# Substitutions in a nanobody against an OmpR/PhoB-type domain

Exposed β-strands pose a double chemical problem: a binder must cover their nonpolar side chains while satisfying the polar backbone and nearby lysines. Here the strands belong to an OmpR/PhoB-type domain-containing protein from Enterobacterales, and the binder is a nanobody. All structures and binding effects are computed rather than measured.

Target sequence: MPTEVYGFIINGCVIFNVEKRKLICYQDESADMAFSIKIVSLNDTQSRLLSFLLRNRGDDFIDKENIMESVWDDFGLSSSSQRLWQSVNDLRKKLFVVGVKNDIIINVHGAGYKIDDSQVLSLYAY

Starting nanobody: QVQLVESGGGLVQAGGSLRLSCAASGRTDDILAMGWFRQAQGKEREFVATITWESGITYYTNSVKGRFTISRDDATNTVYLQMNSLKPEDTAIYYCAAYLPDPSDSDDPGSSEKYWGQGTQVTVSS

The predicted pose of the binder on its target:
């Protein structure tokens, strides 16, 4: 039986839990030697978008029409290139503020996006 | 909302070992990390060890590295602290802590809240 992916580790330090729609950064930076935990919430579309990009990170690029189909159209939502572009930018901002300082989402001009695979690991459930 | 019950404290001679346990109950789905703090008489509560819940990454304060090991059992929502090579300066009340999202923090990024157990006394005699 294949193990199901429930999330991802990004930049070795940020956890994306797909079902809970949260980005969580664990930092050992406080004066009391406790963790400083930063949490960013994603809406349904943002979580699906990030999950789709990360699940397909091994490809040369991820075609924007496939992204729009899987993230919007299959859920009965309207899609457009502008909506995709804005949603990716919103994801970049959320990744940055939670602690992912290097942008892992790479534009492939006119065609789609690519993920820096070297910065991402899958998390598996039993 | 979450309840933490510690056990395993007691009196031990220097060089000895103890194993602390902490079982979490209630709303455990939101736990981000669990760990241990300690408070010696007349001192502030200090960080000892933490384990991240979904990724299992461990962190230790310097004075316990190599002697203490934190672990978890996700089936029972229990965290353990194996304490070896105990010293009199390890004498303290040991508190279990759980990190959960702070529901009152609407900032982006949000923060976590710590929840505490009642504590268990560890006394190391010379």
């Amino acid at each position: 039986m294949p193990t199901e992916v429930y999330g991802f580790i990004i930049n070795g330090c940020v956890i994306f839990n797909v079902e809970k729609r949260k980005l969580i950064c664990y930092q050992d930076e406080s004066a009391d030697m406790a963790f400083s935990i930063k949490i960013v919430s994603l809406n349904d579309t943002q979580s699906r978008l990030l999950s789709f990009l990360l699940r397909n990170r091994g490809d040369d690029f991820i075609d924007k029409e496939n992204i729009m189909e899987s993230v919007w159209d299959d859920f009965g939502l309207s899609s457009s290139s502008q909506r995709l572009w804005q949603s990716v930018n919103d994801l970049r901002k959320k990744l940055f503020v939670v602690g992912v300082k290097n942008d892992i989402i790479i534009n492939v001009h006119g065609a789609g996006y690519k993920i820096d695979d070297s910065q991402v690991l899958s998390l598996y459930a039993y | 909302q979450v309840q933490l019950v510690e056990s395993g404290g007691g009196l031990v001679q220097a060089g000895g070992s103890l194993r602390l346990s902490c079982a979490a109950s209630g709303r455990t789905d939101d736990i981000l990390a669990m760990g241990w703090f300690r408070q010696a008489q007349g001192k502030e509560r200090e960080f000892v060890a933490t384990i991240t819940w979904e990724s299992g990454i461990t962190y230790y304060t310097n004075s316990v590295k190599g002697r203490f090991t934190i672990s978890r059992d996700d089936a029972t929502n229990t965290v353990y602290l194996q304490m070896n090579s105990l010293k009199p300066e390890d004498t303290a009340i040991y508190y279990c802590a759980a990190y959960l999202p702070d529901p009152s923090d609407s900032d982006d990024p949000g923060s976590s809240e710590k929840y505490w157990g009642q504590g268990t006394q560890v006394t190391v005699s010379s």

Numbering is sequential along each chain and follows no antibody scheme. Each step alters the template, the best nanobody so far. Residues belong to the nanobody unless identified as the target's.

## Step 1: Thr52 to Phe

Thr52, in CDR2, rests against target Tyr26. With Phe in its place, the design ranks lower. No reliable binding geometry emerges to explain why, and the template stands.

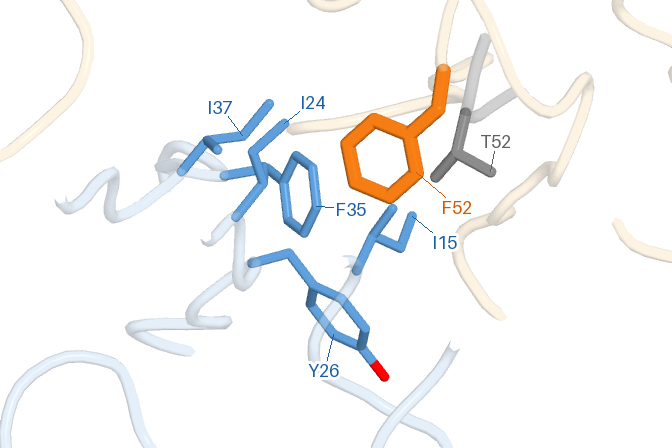
Thr52 to Phe, with the old side chain gray, the new one orange, and target Ile15, Ile24, Tyr26, Phe35 and Ile37 blue. The close-ups each come from a single predicted structure, whose polar contacts are dashed; only those that persist from model to model count as bonds in the text.

## Step 2: Thr52 to Phe, Gly110 to Glu

The same substitution beside target Tyr26 is paired with one at Gly110, whose backbone in CDR3 hydrogen-bonds to that of target Ile39. Predicted affinity is far lower. Glu110 may add a penalty in this setting, but the complex is too uncertain to interpret.

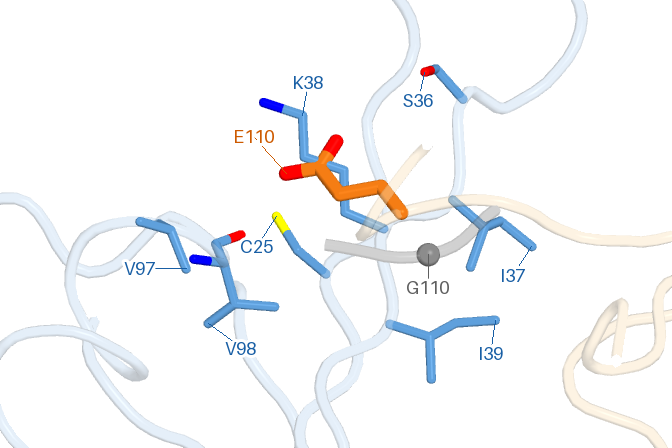
Gly110 to Glu, overlaid on the template's pose near target Ile37, Lys38 and Ile39.

## Step 3: Tyr99 to Trp

Tyr99, in CDR3, lies against target Phe35 and Ile37. The Trp variant is far inferior by the score. It cannot be placed confidently, so a poor fit of the larger ring among these neighbours is only a conjecture.

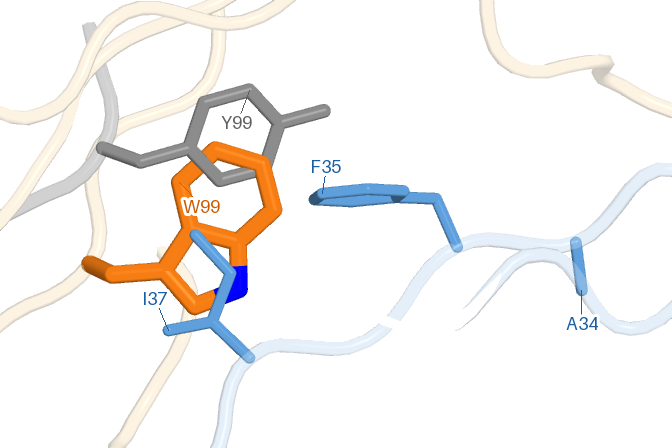
Tyr99 to Trp beside target Ala34, Phe35 and Ile37.

## Step 4: Leu32 to Val

Leu32, in CDR1, contacts target Ile24, Ile37 and Ile39 and makes a backbone hydrogen bond to target Tyr26. Shortened to Val, it gives a design that ranks far lower. There is no dependable model, but Val may leave space that nothing else in this template fills.

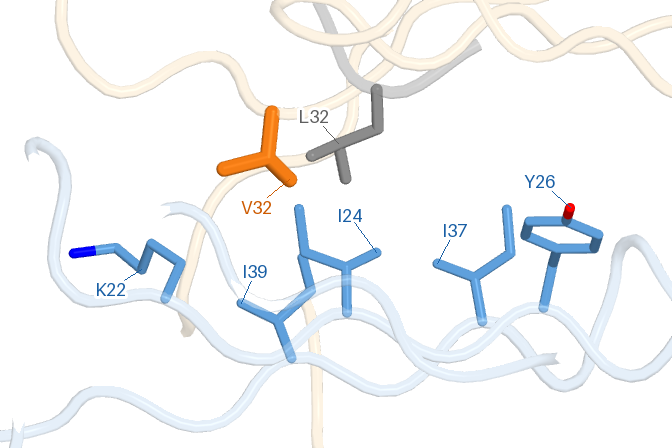
Leu32 to Val among target Ile24, Tyr26, Ile37 and Ile39.

## Step 5: Ser111 to Ile, Ser112 to Ala

In CDR3, Ser111 grazes target Ile37 and Ile39, while Ser112 sits against target Ile37. The double variant ranks higher and becomes the template. Ala112 keeps that packing and adds a hydrogen bond between its backbone and that of target Ile37, whereas Ile111 only brushes the target. Better strand pairing is a plausible cause, although neither substitution is tested alone.

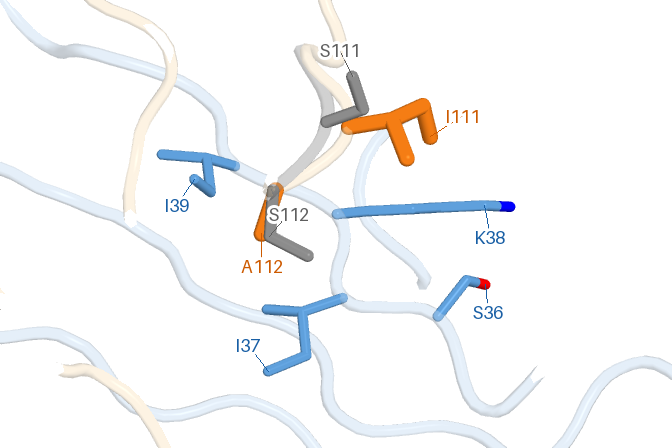
Ser112 to Ala and Ser111 to Ile along target Ser36 through Ile39.

## Step 6: Gly110 to Pro, Ala112 to Met

Gly110 and Ala112 pair with the target backbone at Ile39 and Ile37, respectively. Replacing both makes predicted affinity far lower, and no credible complex forms. Proline lacks an amide hydrogen and may break the pairing, or Met may crowd it.

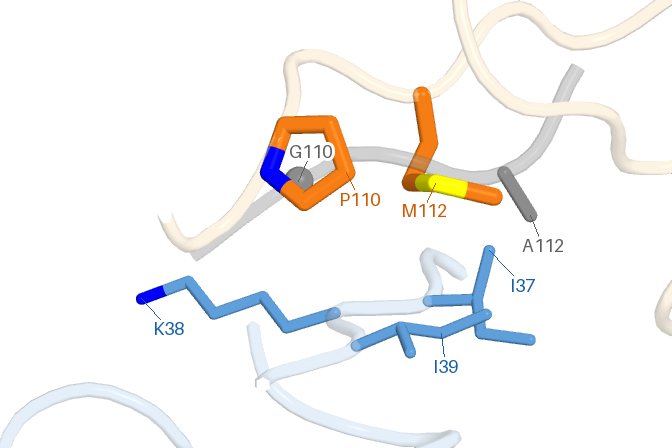
Ala112 to Met and Gly110 to Pro beside target Ile37, Lys38 and Ile39.

## Step 7: Leu32 to Met, Thr52 to Phe

Leu32 now contacts target Ile37 and Ile39, and both it and Thr52 engage target Tyr26. This pair of substitutions is inferior by the score. Met32 meets target Ile24 and Ile39 but loses the backbone hydrogen bond, while Phe52 spreads over target Ile15, Ile24, Tyr26 and Ile37. The broader contact leaves the decline unexplained.

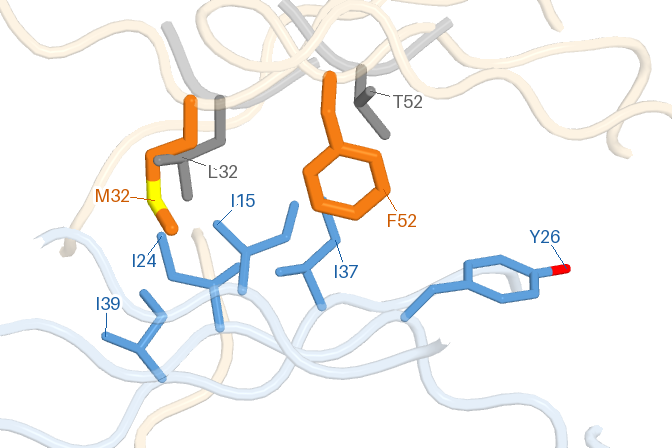
Leu32 to Met and Thr52 to Phe with target Ile15, Ile24, Tyr26, Ile37 and Ile39.

## Step 8: Thr50 to Leu, Tyr99 to Trp, Gly110 to Phe, Ile111 to Trp

Thr50 and Tyr99 touch target Phe35, Gly110 bonds to target Ile39, and Ile111 skims target Ile37 and Lys38. The ranking is essentially unchanged, so the template is retained. Leu50 and Trp99 preserve the old contacts, Phe110 adds packing against target Ile39, and Trp111 covers target Ser36 through Lys38. Leu32 loses target Ile37, so gains and losses may cancel.

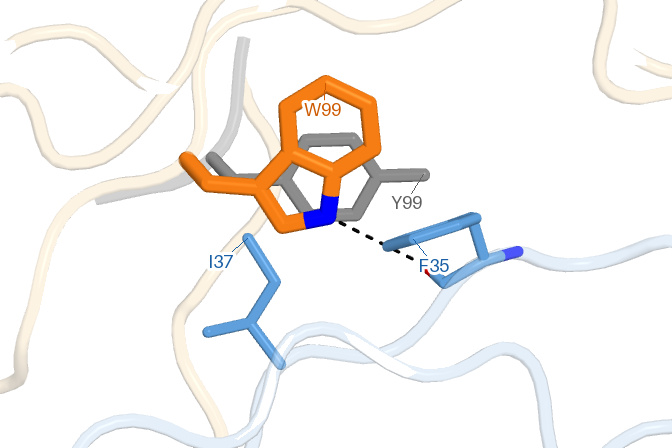
Tyr99 to Trp against target Phe35 and Ile37.

## Step 9: Tyr99 to Asp, Pro109 to Leu, Ile111 to Trp, Lys114 to Phe

Tyr99 contacts target Phe35 and Ile37 and hydrogen-bonds to the former's backbone. Pro109 lies by target Lys38 and Val97, while Ile111 and Lys114 make only glancing contact. The variant ranks far lower and has no trustworthy pose. Putting a charge against nonpolar residues at position 99 is one possible cause.

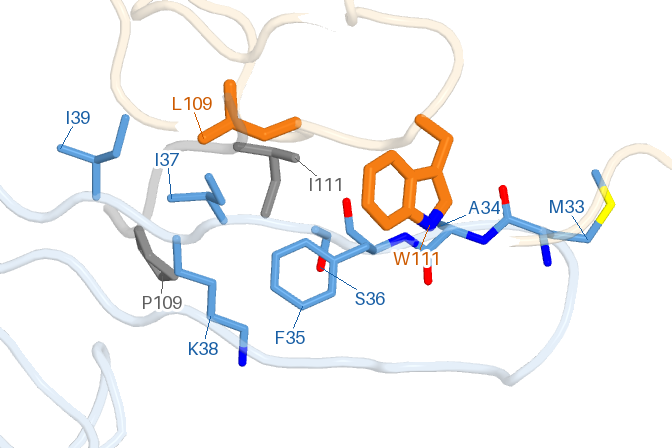
Pro109 to Leu and Ile111 to Trp, overlaid on the template's pose along target Met33 through Ile39.

## Step 10: Thr50 to Gln, Ile111 to Thr

Thr50, in CDR2, abuts target Phe35, and Ile111 lightly touches target Ile37 and Lys38. The result is far inferior by the score. A longer polar side chain may suit the aromatic ring poorly, but no convincing complex is available to check this.

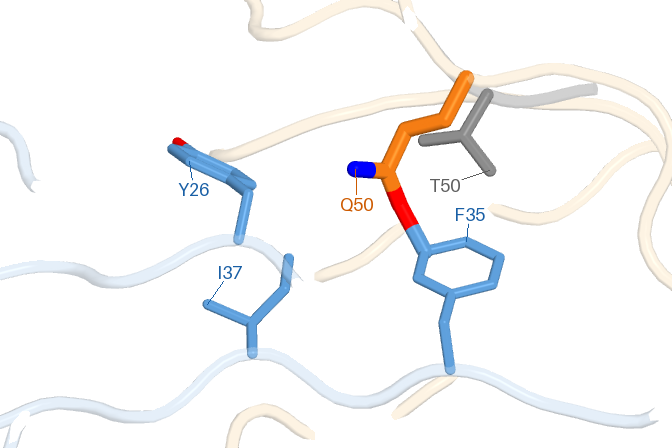
Thr50 to Gln near target Tyr26, Phe35 and Ile37.

## Step 11: Leu32 to Val, Thr52 to Phe, Glu54 to Asp, Gly110 to Glu

Leu32 and Thr52 engage target Tyr26, and Gly110 pairs with target Ile39. Glu54, in CDR2, hydrogen-bonds to target Asn17 and forms a salt bridge with target Lys20. Predicted affinity is higher, and all four substitutions enter the template.

Phe52 spans target Ile15, Ile24, Tyr26, Phe35 and Ile37, while Val32 contacts target Ile24 and Ile39. Asp54 keeps target Asn17 but trades the salt bridge for packing and a backbone hydrogen bond at target Tyr6. Glu110 preserves the strand pairing, and Ser55 gains target Ile9 and Ile15.

Three of these substitutions appear earlier in lower-ranked variants, so context matters. The smaller Val32 may make room for Phe52, although the contribution of Asp54 cannot be separated.

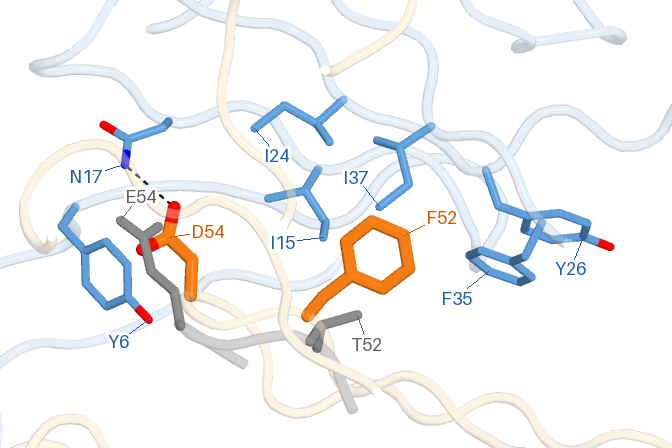
Thr52 to Phe and Glu54 to Asp with target Tyr6, Ile15, Asn17, Ile24, Tyr26, Phe35 and Ile37.

## Step 12: Val32 to Leu, Phe52 to Val, Pro109 to Ile, Ile111 to Ser

Val32 and Phe52 cover the nonpolar strand surface, Pro109 meets target Val40 and Val97, and Ile111 leans on target Lys38. This combination ranks far lower. Ile109 keeps its partners, but Val52 reaches only target Tyr26, Leu32 only target Ile39, and Ser111 hardly anything. Lost hydrophobic coverage probably outweighs a new salt bridge from Asp108 to target Lys94.

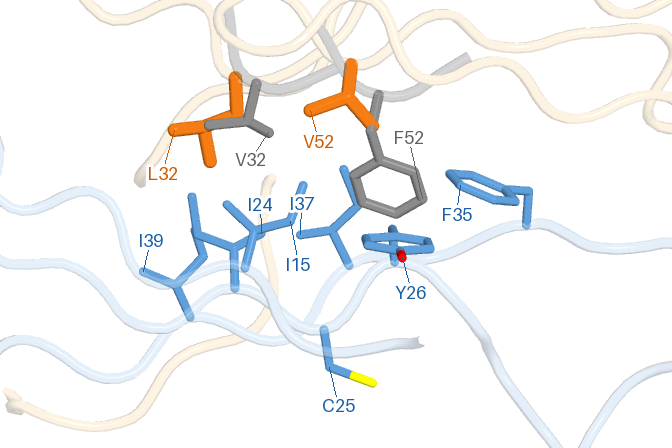
Phe52 to Val and Val32 to Leu facing target Ile15, Ile24, Tyr26, Phe35, Ile37 and Ile39.

## Step 13: Ile57 to Phe, Pro109 to Arg, Glu110 to Asp, Ile111 to Thr

Ile57, in CDR2, touches target Ile9, and the three CDR3 residues together contact target Lys38, Ile39, Val40 and Val97. With these substitutions, predicted affinity is far lower. Phe57 retains its partner, but Arg109 finds no stable one, Asp110 keeps only the backbone bond, and Thr111 scarcely reaches the target. Reduced CDR3 packing is the likely cost.

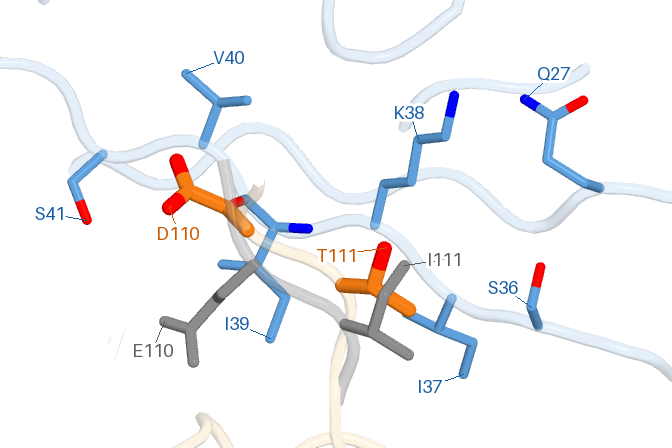
Glu110 to Asp and Ile111 to Thr along target Ser36 through Ser41.

## Step 14: Pro109 to Val

Pro109 sits against target Val40 and the helical target residue Val97. The Val variant is superior by the score and is carried forward. Val109 keeps both contacts and adds target Lys38, while Asp108 gains backbone pairing with target Ser41 and a salt bridge to target Lys94. Removing proline's constraint may let the loop follow the strand further while staying nonpolar.

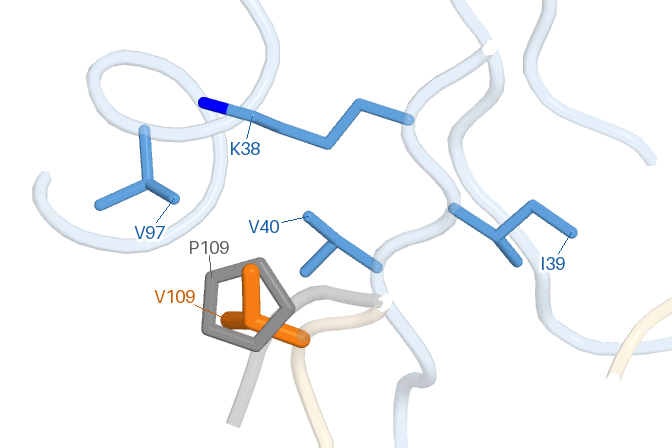
Pro109 to Val beside target Lys38, Ile39, Val40 and Val97.

## Step 15: Ser55 to Ile

Ser55, in CDR2, lies against target Ile9 and Ile15. The Ile variant ranks lower and is not kept. Ile55 contacts target Tyr6, Ile15 and Leu123, and Asp54 exchanges its backbone bond to target Tyr6 for a salt bridge with target Lys20. Val32 loses target Ile39 and Phe52 loses target Cys25, suggesting that the added bulk displaces neighbours.

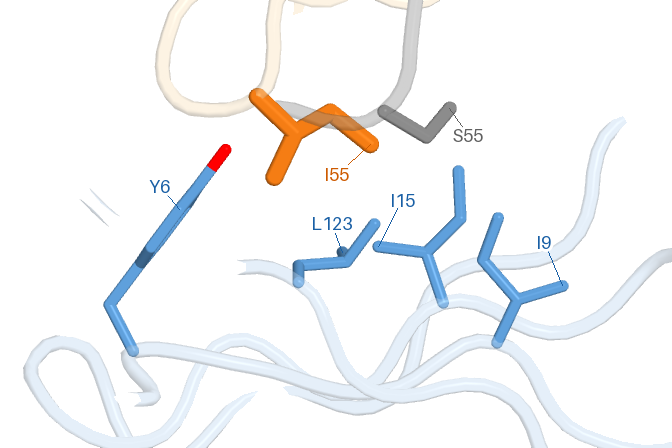
Ser55 to Ile among target Tyr6, Ile9, Ile15 and Leu123.

## The resulting design and the target's preferences

The best design comes from step 14. It ranks far higher than the start, and its interface is confidently predicted.

Final nanobody: QVQLVESGGGLVQAGGSLRLSCAASGRTDDIVAMGWFRQAQGKEREFVATIFWDSGITYYTNSVKGRFTISRDDATNTVYLQMNSLKPEDTAIYYCAAYLPDPSDSDDVEIAEKYWGQGTQVTVSS

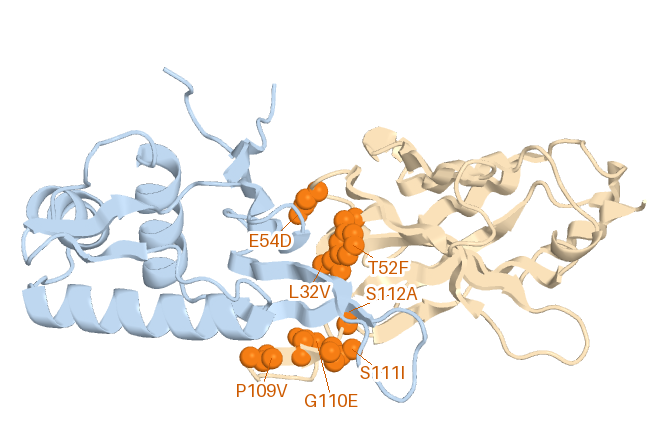
The final complex, with the target pale blue, the nanobody pale orange and side chains that differ from the start as orange spheres.

The predictions favor a CDR3 whose backbone at positions 108, 110 and 112 pairs with target Ser41, Ile39 and Ile37. Along it, they favor an acid at 108 for target Lys94, a compact nonpolar Val at 109, and Ile111 beside a small Ala112. On the hydrophobic surface, they favor aromatic Phe52 when accompanied by Val32, Asp54 and Glu110, with Thr50 and Tyr99 retained against target Phe35.

They disfavor the bulkier Ile at 55, and Phe52, Val32 or Trp99 introduced alone. Proline at 110, charges at 99 or 109, and Gln at 50 also appear best avoided, although that evidence comes only from combined substitutions.